# Nanobody mutations at the surface of a DUF6794 protein

The target is a DUF6794 domain-containing protein from Prevotellaceae.

Target sequence (possibly one domain of the protein): MARCPKTAAEAFKRLDKRLSEGEKKAIRDAEDMVEFHFSLGLWIRNYWIHTGERENLESLLKDVGEPEFLIGDMASSAILDAYQKHLKE

Starting nanobody (numbered sequentially, not by an antibody scheme): QVQLVESGGGSVQAGGSLRLSCAASGSTDSVDLFGWFRQAPGKEREGVAALDRRDGSTYYANSVKGRFTVSLDNAKNTVYLQMNSLKPEDTALYYCAAIDGSEPSVTFKELAKYWGQGTQVTVSA

Structure prediction before any mutation:
Amino acid sequence: MARCPKTAAEAFKRLDKRLSEGEKKAIRDAEDMVEFHFSLGLWIRNYWIHTGERENLESLLKDVGEPEFLIGDMASSAILDAYQKHLKE
Amino acid sequence: QVQLVESGGGSVQAGGSLRLSCAASGSTDSVDLFGWFRQAPGKEREGVAALDRRDGSTYYANSVKGRFTVSLDNAKNTVYLQMNSLKPEDTALYYCAAIDGSEPSVTFKELAKYWGQGTQVTVSA
Repeated sequence: MARCPKTAAEAFKRLDKRLSEGEKKAIRDAEDMVEFHFSLGLWIRNYWIHTGERENLESLLKDVGEPEFLIGDMASSAILDAYQKHLKE
Repeated sequence: QVQLVESGGGSVQAGGSLRLSCAASGSTDSVDLFGWFRQAPGKEREGVAALDRRDGSTYYANSVKGRFTVSLDNAKNTVYLQMNSLKPEDTALYYCAAIDGSEPSVTFKELAKYWGQGTQVTVSA
């Protein structure tokens, strides 16, 4: 079972490795992120957020720019939005 | 095997409300997420709302935020979509889907293993 990454750089490296170029393009170009909550966001919640690794998750959320963020649905949304920004850079 | 049966569709005037139901039966323990999708004539099927069973999180398309609410009755294995302030643009065939979250993918059609037959919602001006 994958541990929750502690930093944005680690999280994005894992996502870059797991996703195809076509999948990354779909995320980069999307105007509405809701469909990714059904898909990649669900995977992030299952394996990163619901793991019970609270200290790692808090570190990751702070690193993606969410200073007081603790709610599960907001966590995966924040990570997905940050990843989209990463793909656009 | 999971079976999904939608109900509650119909015709309403703009500004009205409808409540859709999706009864899930079979081997539902493997389902991580229930989703509502819709398809208007001549358009691609689009995600409308989703509910994550594990933590109760909900997600909405921007076009329905504040108007639609998805909820789950665990005892009945039934997912609801409460649709308020309906607009003609909401006219579509509405589908319930059950999604297994074991694979990381951005292609939701491939993740949705089980689909209902759809229920028609028609909103007249």

All structures and binding effects here come from computed models of the complex, not from measurements.

## CDR2 and CDR3 around target N46 and H50

Trial 1 is D55A in CDR2, where the aspartate lies against target H50 and hydrogen-bonds to it. Predicted binding is weaker. The variant has no reliable placement, but losing a polar partner for the histidine is a plausible cost.

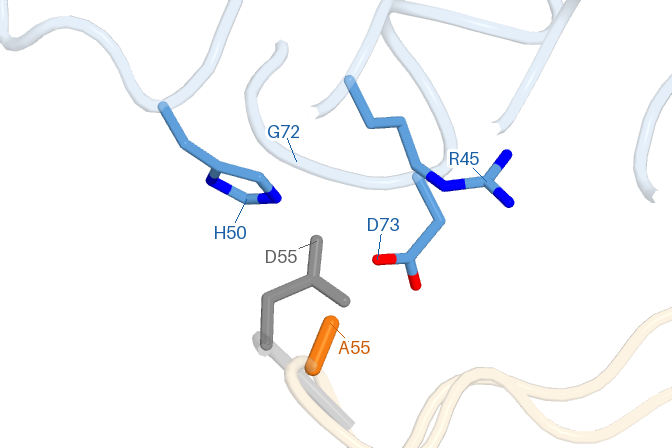
D55A near target R45, H50 and D73, with the old side chain gray, the new one orange and target residues blue. The close-ups each come from a single predicted structure, whose polar contacts are dashed; the text goes by what most predictions agree on, which may be fewer bonds.

Trial 2, G101M, changes a CDR3 glycine that grazes target L42, W43, N46 and Y47. The predicted effect is negative. The binding geometry becomes uncertain, perhaps because a methionine has too little room so close to this helix.

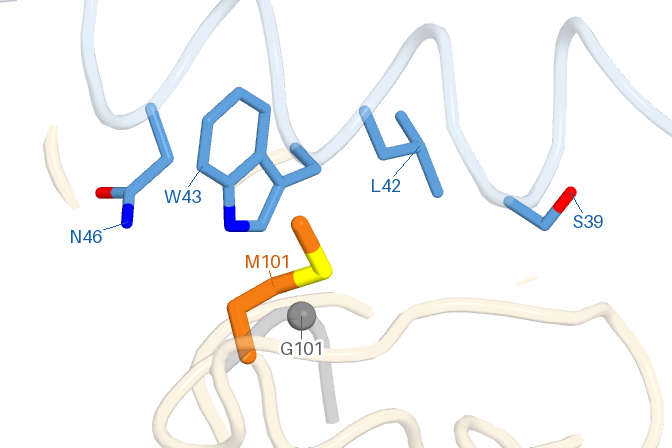
G101M beside target S39, L42, W43 and N46.

In trial 3, R54N replaces a CDR2 arginine that rests on target H50 and hydrogen-bonds to the backbone of N46 and H50. Predicted binding is much stronger, and this becomes the current lead.

The asparagine only brushes target L42 and N46. Elsewhere, binder D52 gains packing on target R45, and binder V106 on target L19. Against that, binder D32 and S57 lose their hydrogen bonds to target N46 and D73 respectively, and binder L33 leaves target L42. These contacts do not explain so large a gain, though a shorter, neutral side chain may let the nanobody seat better.

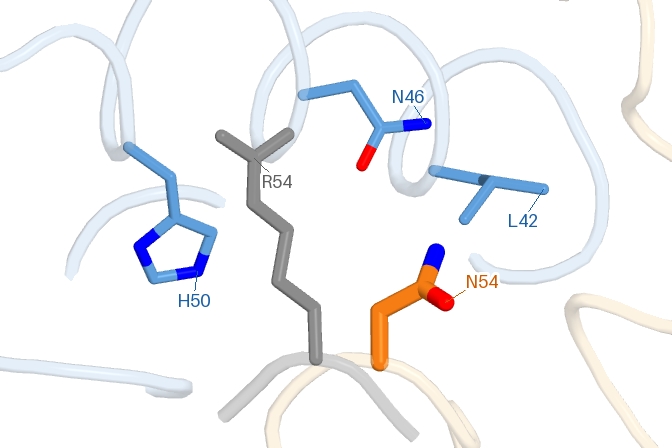
R54N with target L42, N46 and H50.

## The surface around target F38

Trial 4 makes F108W in CDR3, where the lead's phenylalanine sits against target F36. Predicted binding is essentially unchanged, and the mutation is not kept. The tryptophan lies on target E35 and hydrogen-bonds to it, binder L33 regains target L42, and binder N54 bonds to target N46. The new contacts may simply offset the lost aromatic one.

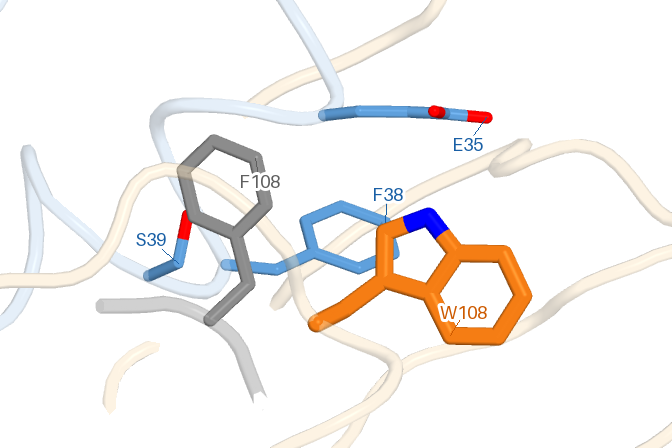
F108W, with the designs superposed, near target E35, F38 and S39.

Trial 5 is L33Y, at a CDR1 leucine that leans on target F38. The predicted effect is strongly negative, with no dependable model of the complex. A rigid, hydroxyl-bearing ring may not fit the space that leucine fills.

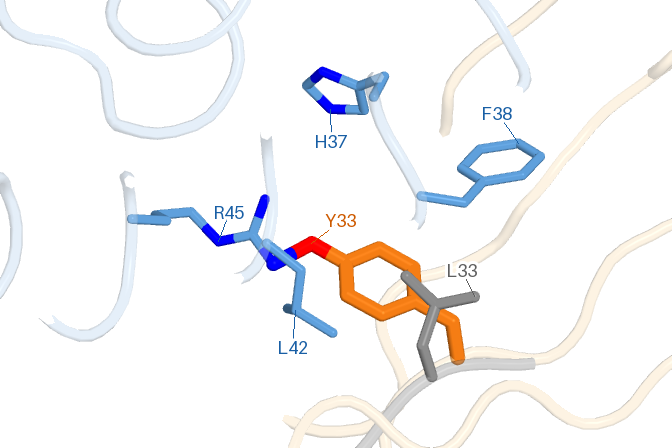
L33Y among target H37, F38, L42 and R45.

Binder A50 in CDR2 also touches target F38, and trial 6 makes A50K. Predicted binding is much weaker. The new contacts are uncertain, but a long, charged side chain probably suits this close hydrophobic contact poorly.

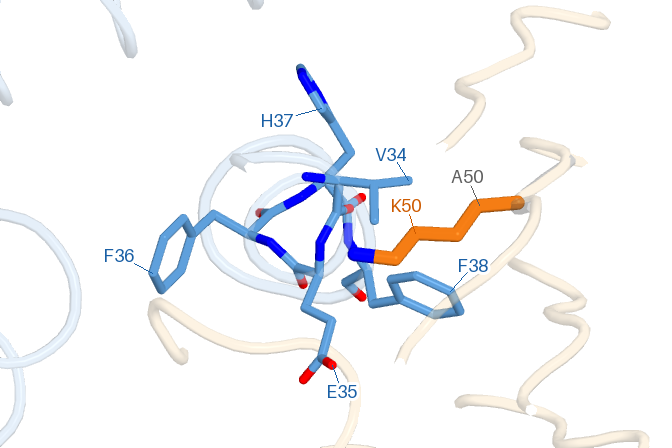
A50K, with the designs superposed, beside target V34 through F38.

Trial 7, L111F, alters a CDR3 leucine lying against target S39. Here the predicted effect is negative. The phenylalanine still meets S39, but binder V106 loses target L19, which suggests that the larger ring shifts the loop.

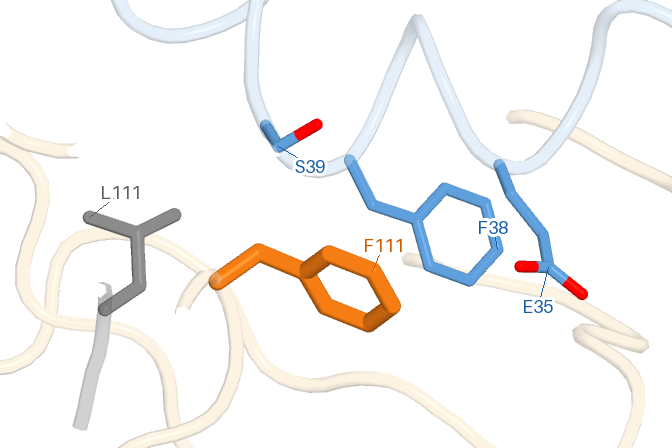
L111F with target E35, F38 and S39.

Trial 8 combines G35P/A50P/F108W. In the lead, CDR1 residue G35 skims target F38, binder A50 rests on that ring, and binder F108 meets target F36. Predicted binding comes out much weaker.

Yet both prolines and the tryptophan contact target F38, the tryptophan also packs and hydrogen-bonds with target E35, and binder L33 recovers target L42. The contacts do not account for the loss. Prolines could strain the nanobody's strands, although neither is tested alone.

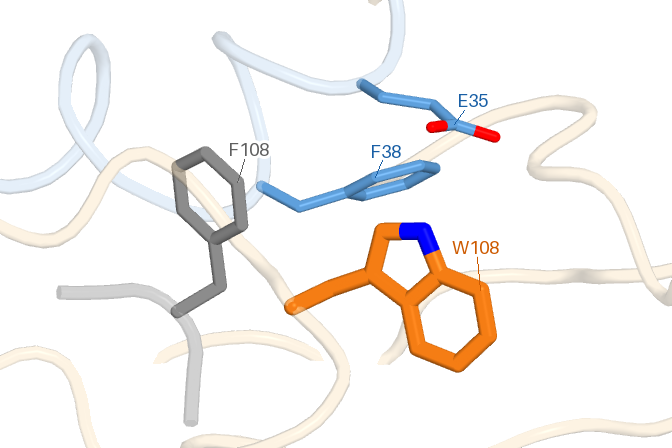
F108W from the combined mutation, with the designs superposed, near target E35 and F38.

Trial 9 changes only the glycine at the edge of target F38, with G35S. The predicted effect is large and negative, and the nanobody finds no convincing position. Since serine is small, this site may need glycine's minimal size or its backbone freedom.

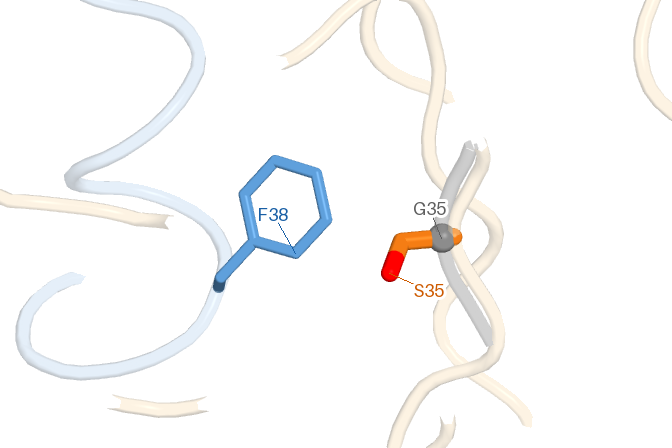
G35S, with the designs superposed, next to target F38.

Trial 10 is L33K/S105Y/L111D. Binder L33 contacts target F38, while in CDR3, S105 lightly touches target S39 and L111 sits against it. Predicted binding is far weaker, and the docking is unresolved. Replacing two interface leucines with charges is a likely burden, but the three effects cannot be separated.

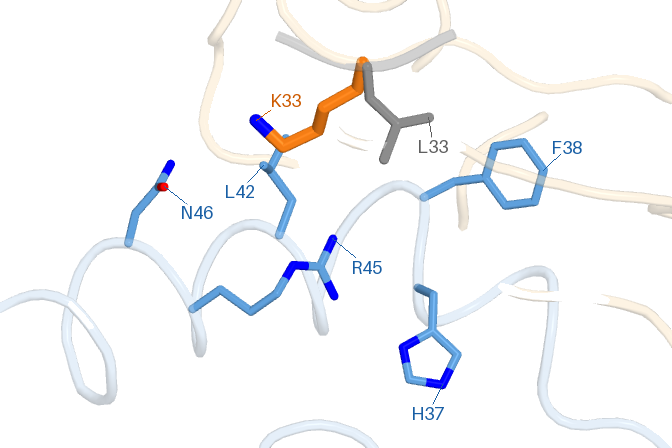
L33K, with the designs superposed, among target H37, F38, L42, R45 and N46.

Trial 11, G35E, puts a glutamate at the binder glycine that skirts target F38. The result is much weaker predicted binding, with no trustworthy geometry. Burying a charge could contribute, but a need for glycine would explain the serine result too.

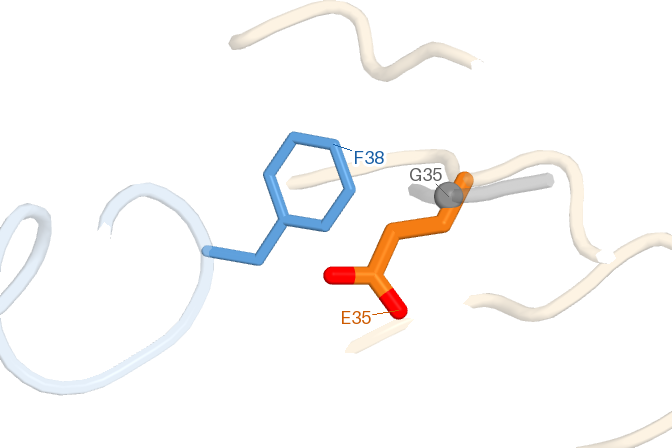
Binder G35E next to target F38.

## CDR1 and CDR2 along target L42, R45 and H50

Trial 12 makes D32V/D55G/S57T. Binder D32 rests on target L42, binder D55 bonds to and lies against target H50, and binder S57 touches target D73. The predicted effect is strongly negative. The complex is too uncertain to read, and any of these changes might have loosened the loops' hold.

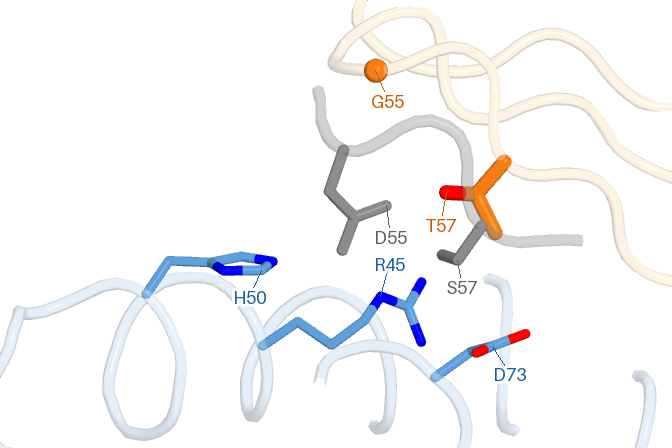
S57T and D55G with target R45, H50 and D73.

In trial 13, L33I swaps the leucine on target F38 for its isomer. Predicted binding weakens sharply, and no clear binding mode emerges. Isoleucine is similarly hydrophobic but branches nearer the backbone, so, taken with L33Y, this suggests that the site selects for shape.

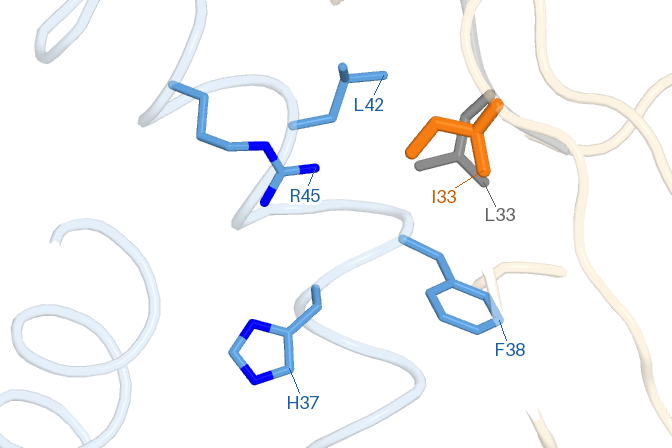
L33I among target H37, F38, L42 and R45.

Trial 14, D55W, replaces the aspartate that bonds to target H50. The predicted effect is about neutral, so the lead keeps D55. The tryptophan spreads over target R45 and H50 and hydrogen-bonds to N46, which plausibly makes up for the lost bond.

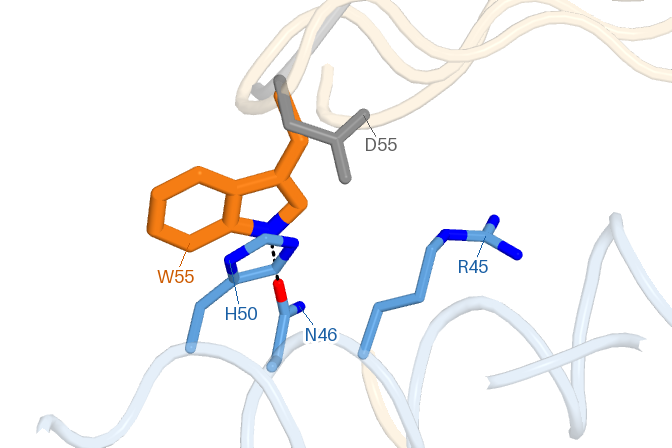
D55W with target R45, N46 and H50.

Trial 15 is D52N/S57H/Y59A, all in CDR2. Binder D52 forms a salt bridge with target R45, and binder S57 touches target D73. Binder Y59 lies across target H37, R45 and D73, with hydrogen bonds to R45 and S76. Predicted binding is much weaker, and the variant cannot be placed with confidence. Removing both the countercharge and the ring beside R45 is a likely cause, though no mutation is isolated.

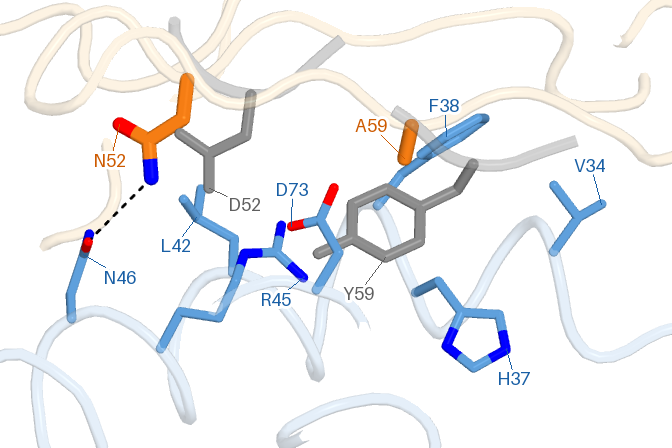
Y59A and D52N amid target residues including H37, F38, R45 and D73.

Trial 16 makes D55Q at the aspartate paired with target H50. The predicted effect is strongly negative, leaving no reliable contacts to inspect. Aspartate and tryptophan both hold H50, and a flexible glutamine may fail to, but why it fares worse than alanine is unexplained.

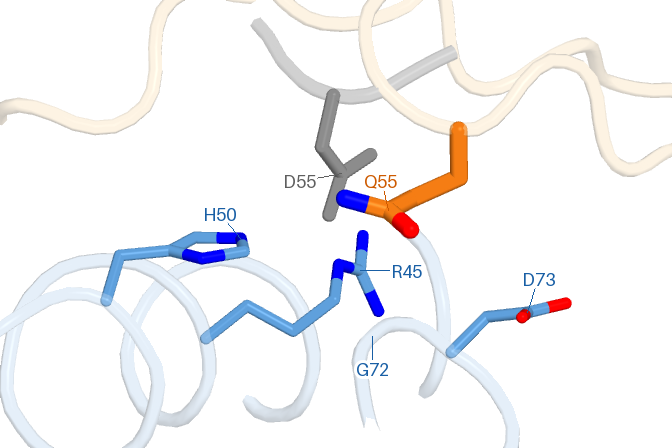
D55Q near target R45, H50 and D73.

## CDR3 near target F36 and S39

Trial 17 combines D55S/S105Y/F108N. These binder residues respectively bond to target H50, graze S39 and rest on F36. Predicted binding is far weaker, with the arrangement of the complex in doubt. Other changes at position 55 are costly alone, and S105Y also appears in trial 10, but the loss cannot be assigned to any one mutation.

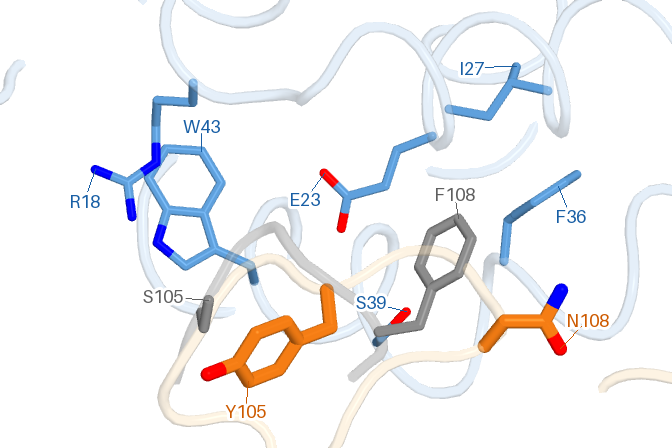
S105Y and F108N, with the designs superposed, near target R18, E23, I27, F36, S39 and W43.

Trial 18 is F34Y/V106P/F108P. Binder F34 in CDR1 has no consistent target contact. In CDR3, V106 nestles among target L19, L40 and W43, and binder F108 meets target F36. The predicted effect is positive, and all three mutations enter the current lead.

Binder P106 now sits against target E23 and F36, while neither Y34 nor P108 keeps a regular contact with the target. The prolines may stiffen CDR3 in a suitable shape, but the tyrosine could also contribute from within the nanobody.

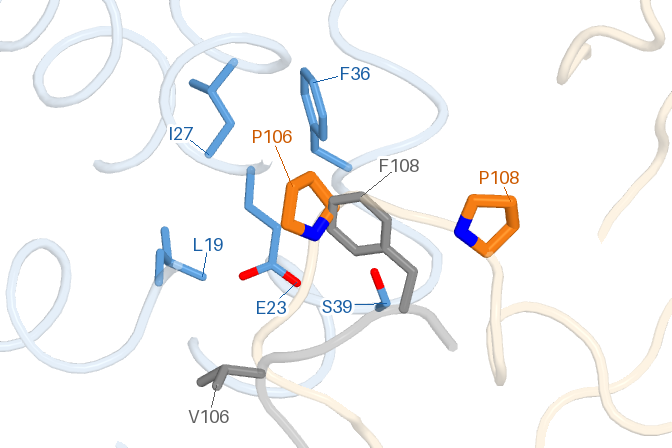
V106P and F108P, with the designs superposed, near target L19, E23, I27, F36 and S39.

## The whole interface

The best design overall carries F34Y/R54N/V106P/F108P. Its predicted binding is much stronger than that of the starting nanobody, and its interface is modelled with moderate confidence.

Final sequence: QVQLVESGGGSVQAGGSLRLSCAASGSTDSVDLYGWFRQAPGKEREGVAALDRNDGSTYYANSVKGRFTVSLDNAKNTVYLQMNSLKPEDTALYYCAAIDGSEPSPTPKELAKYWGQGTQVTVSA

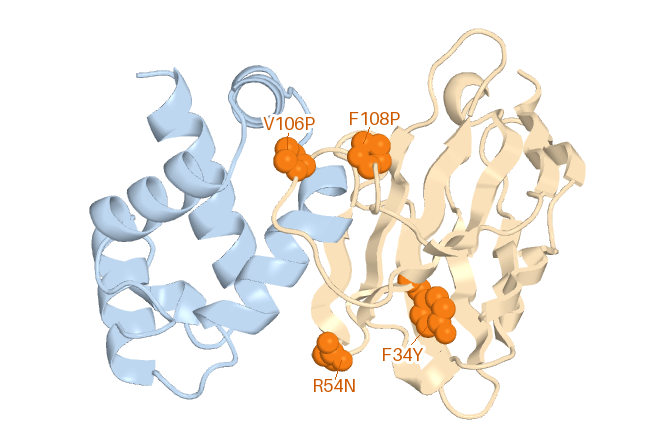
The final complex, with the target pale blue, the binder pale orange and the side chains that differ from the start as orange spheres.

The predictions favor a closely fitted hydrophobic surface around target F38, supplied here by binder L33, F37, A50, I99 and L111. They prefer leucine at 33 and 111, a small residue at 50 and glycine at nearby 35. Added bulk, charge or altered branching at those four positions goes with weaker predicted binding.

In CDR2, they favor keeping an acid at 52 and a tyrosine at 59 against target R45, although these were only changed together. Position 55 does best with aspartate or tryptophan against target H50, while alanine and glutamine are disfavored. At 54, asparagine in place of arginine gives the largest predicted gain despite making little contact.

In CDR3, binder S102 and P104 cover target W43, binder S105 hydrogen-bonds to target E23 and S39, and binder P106 meets target E23 and F36. The predictions favor prolines at 106 and 108 as a set with binder Y34, and they disfavor methionine in place of the glycine at 101.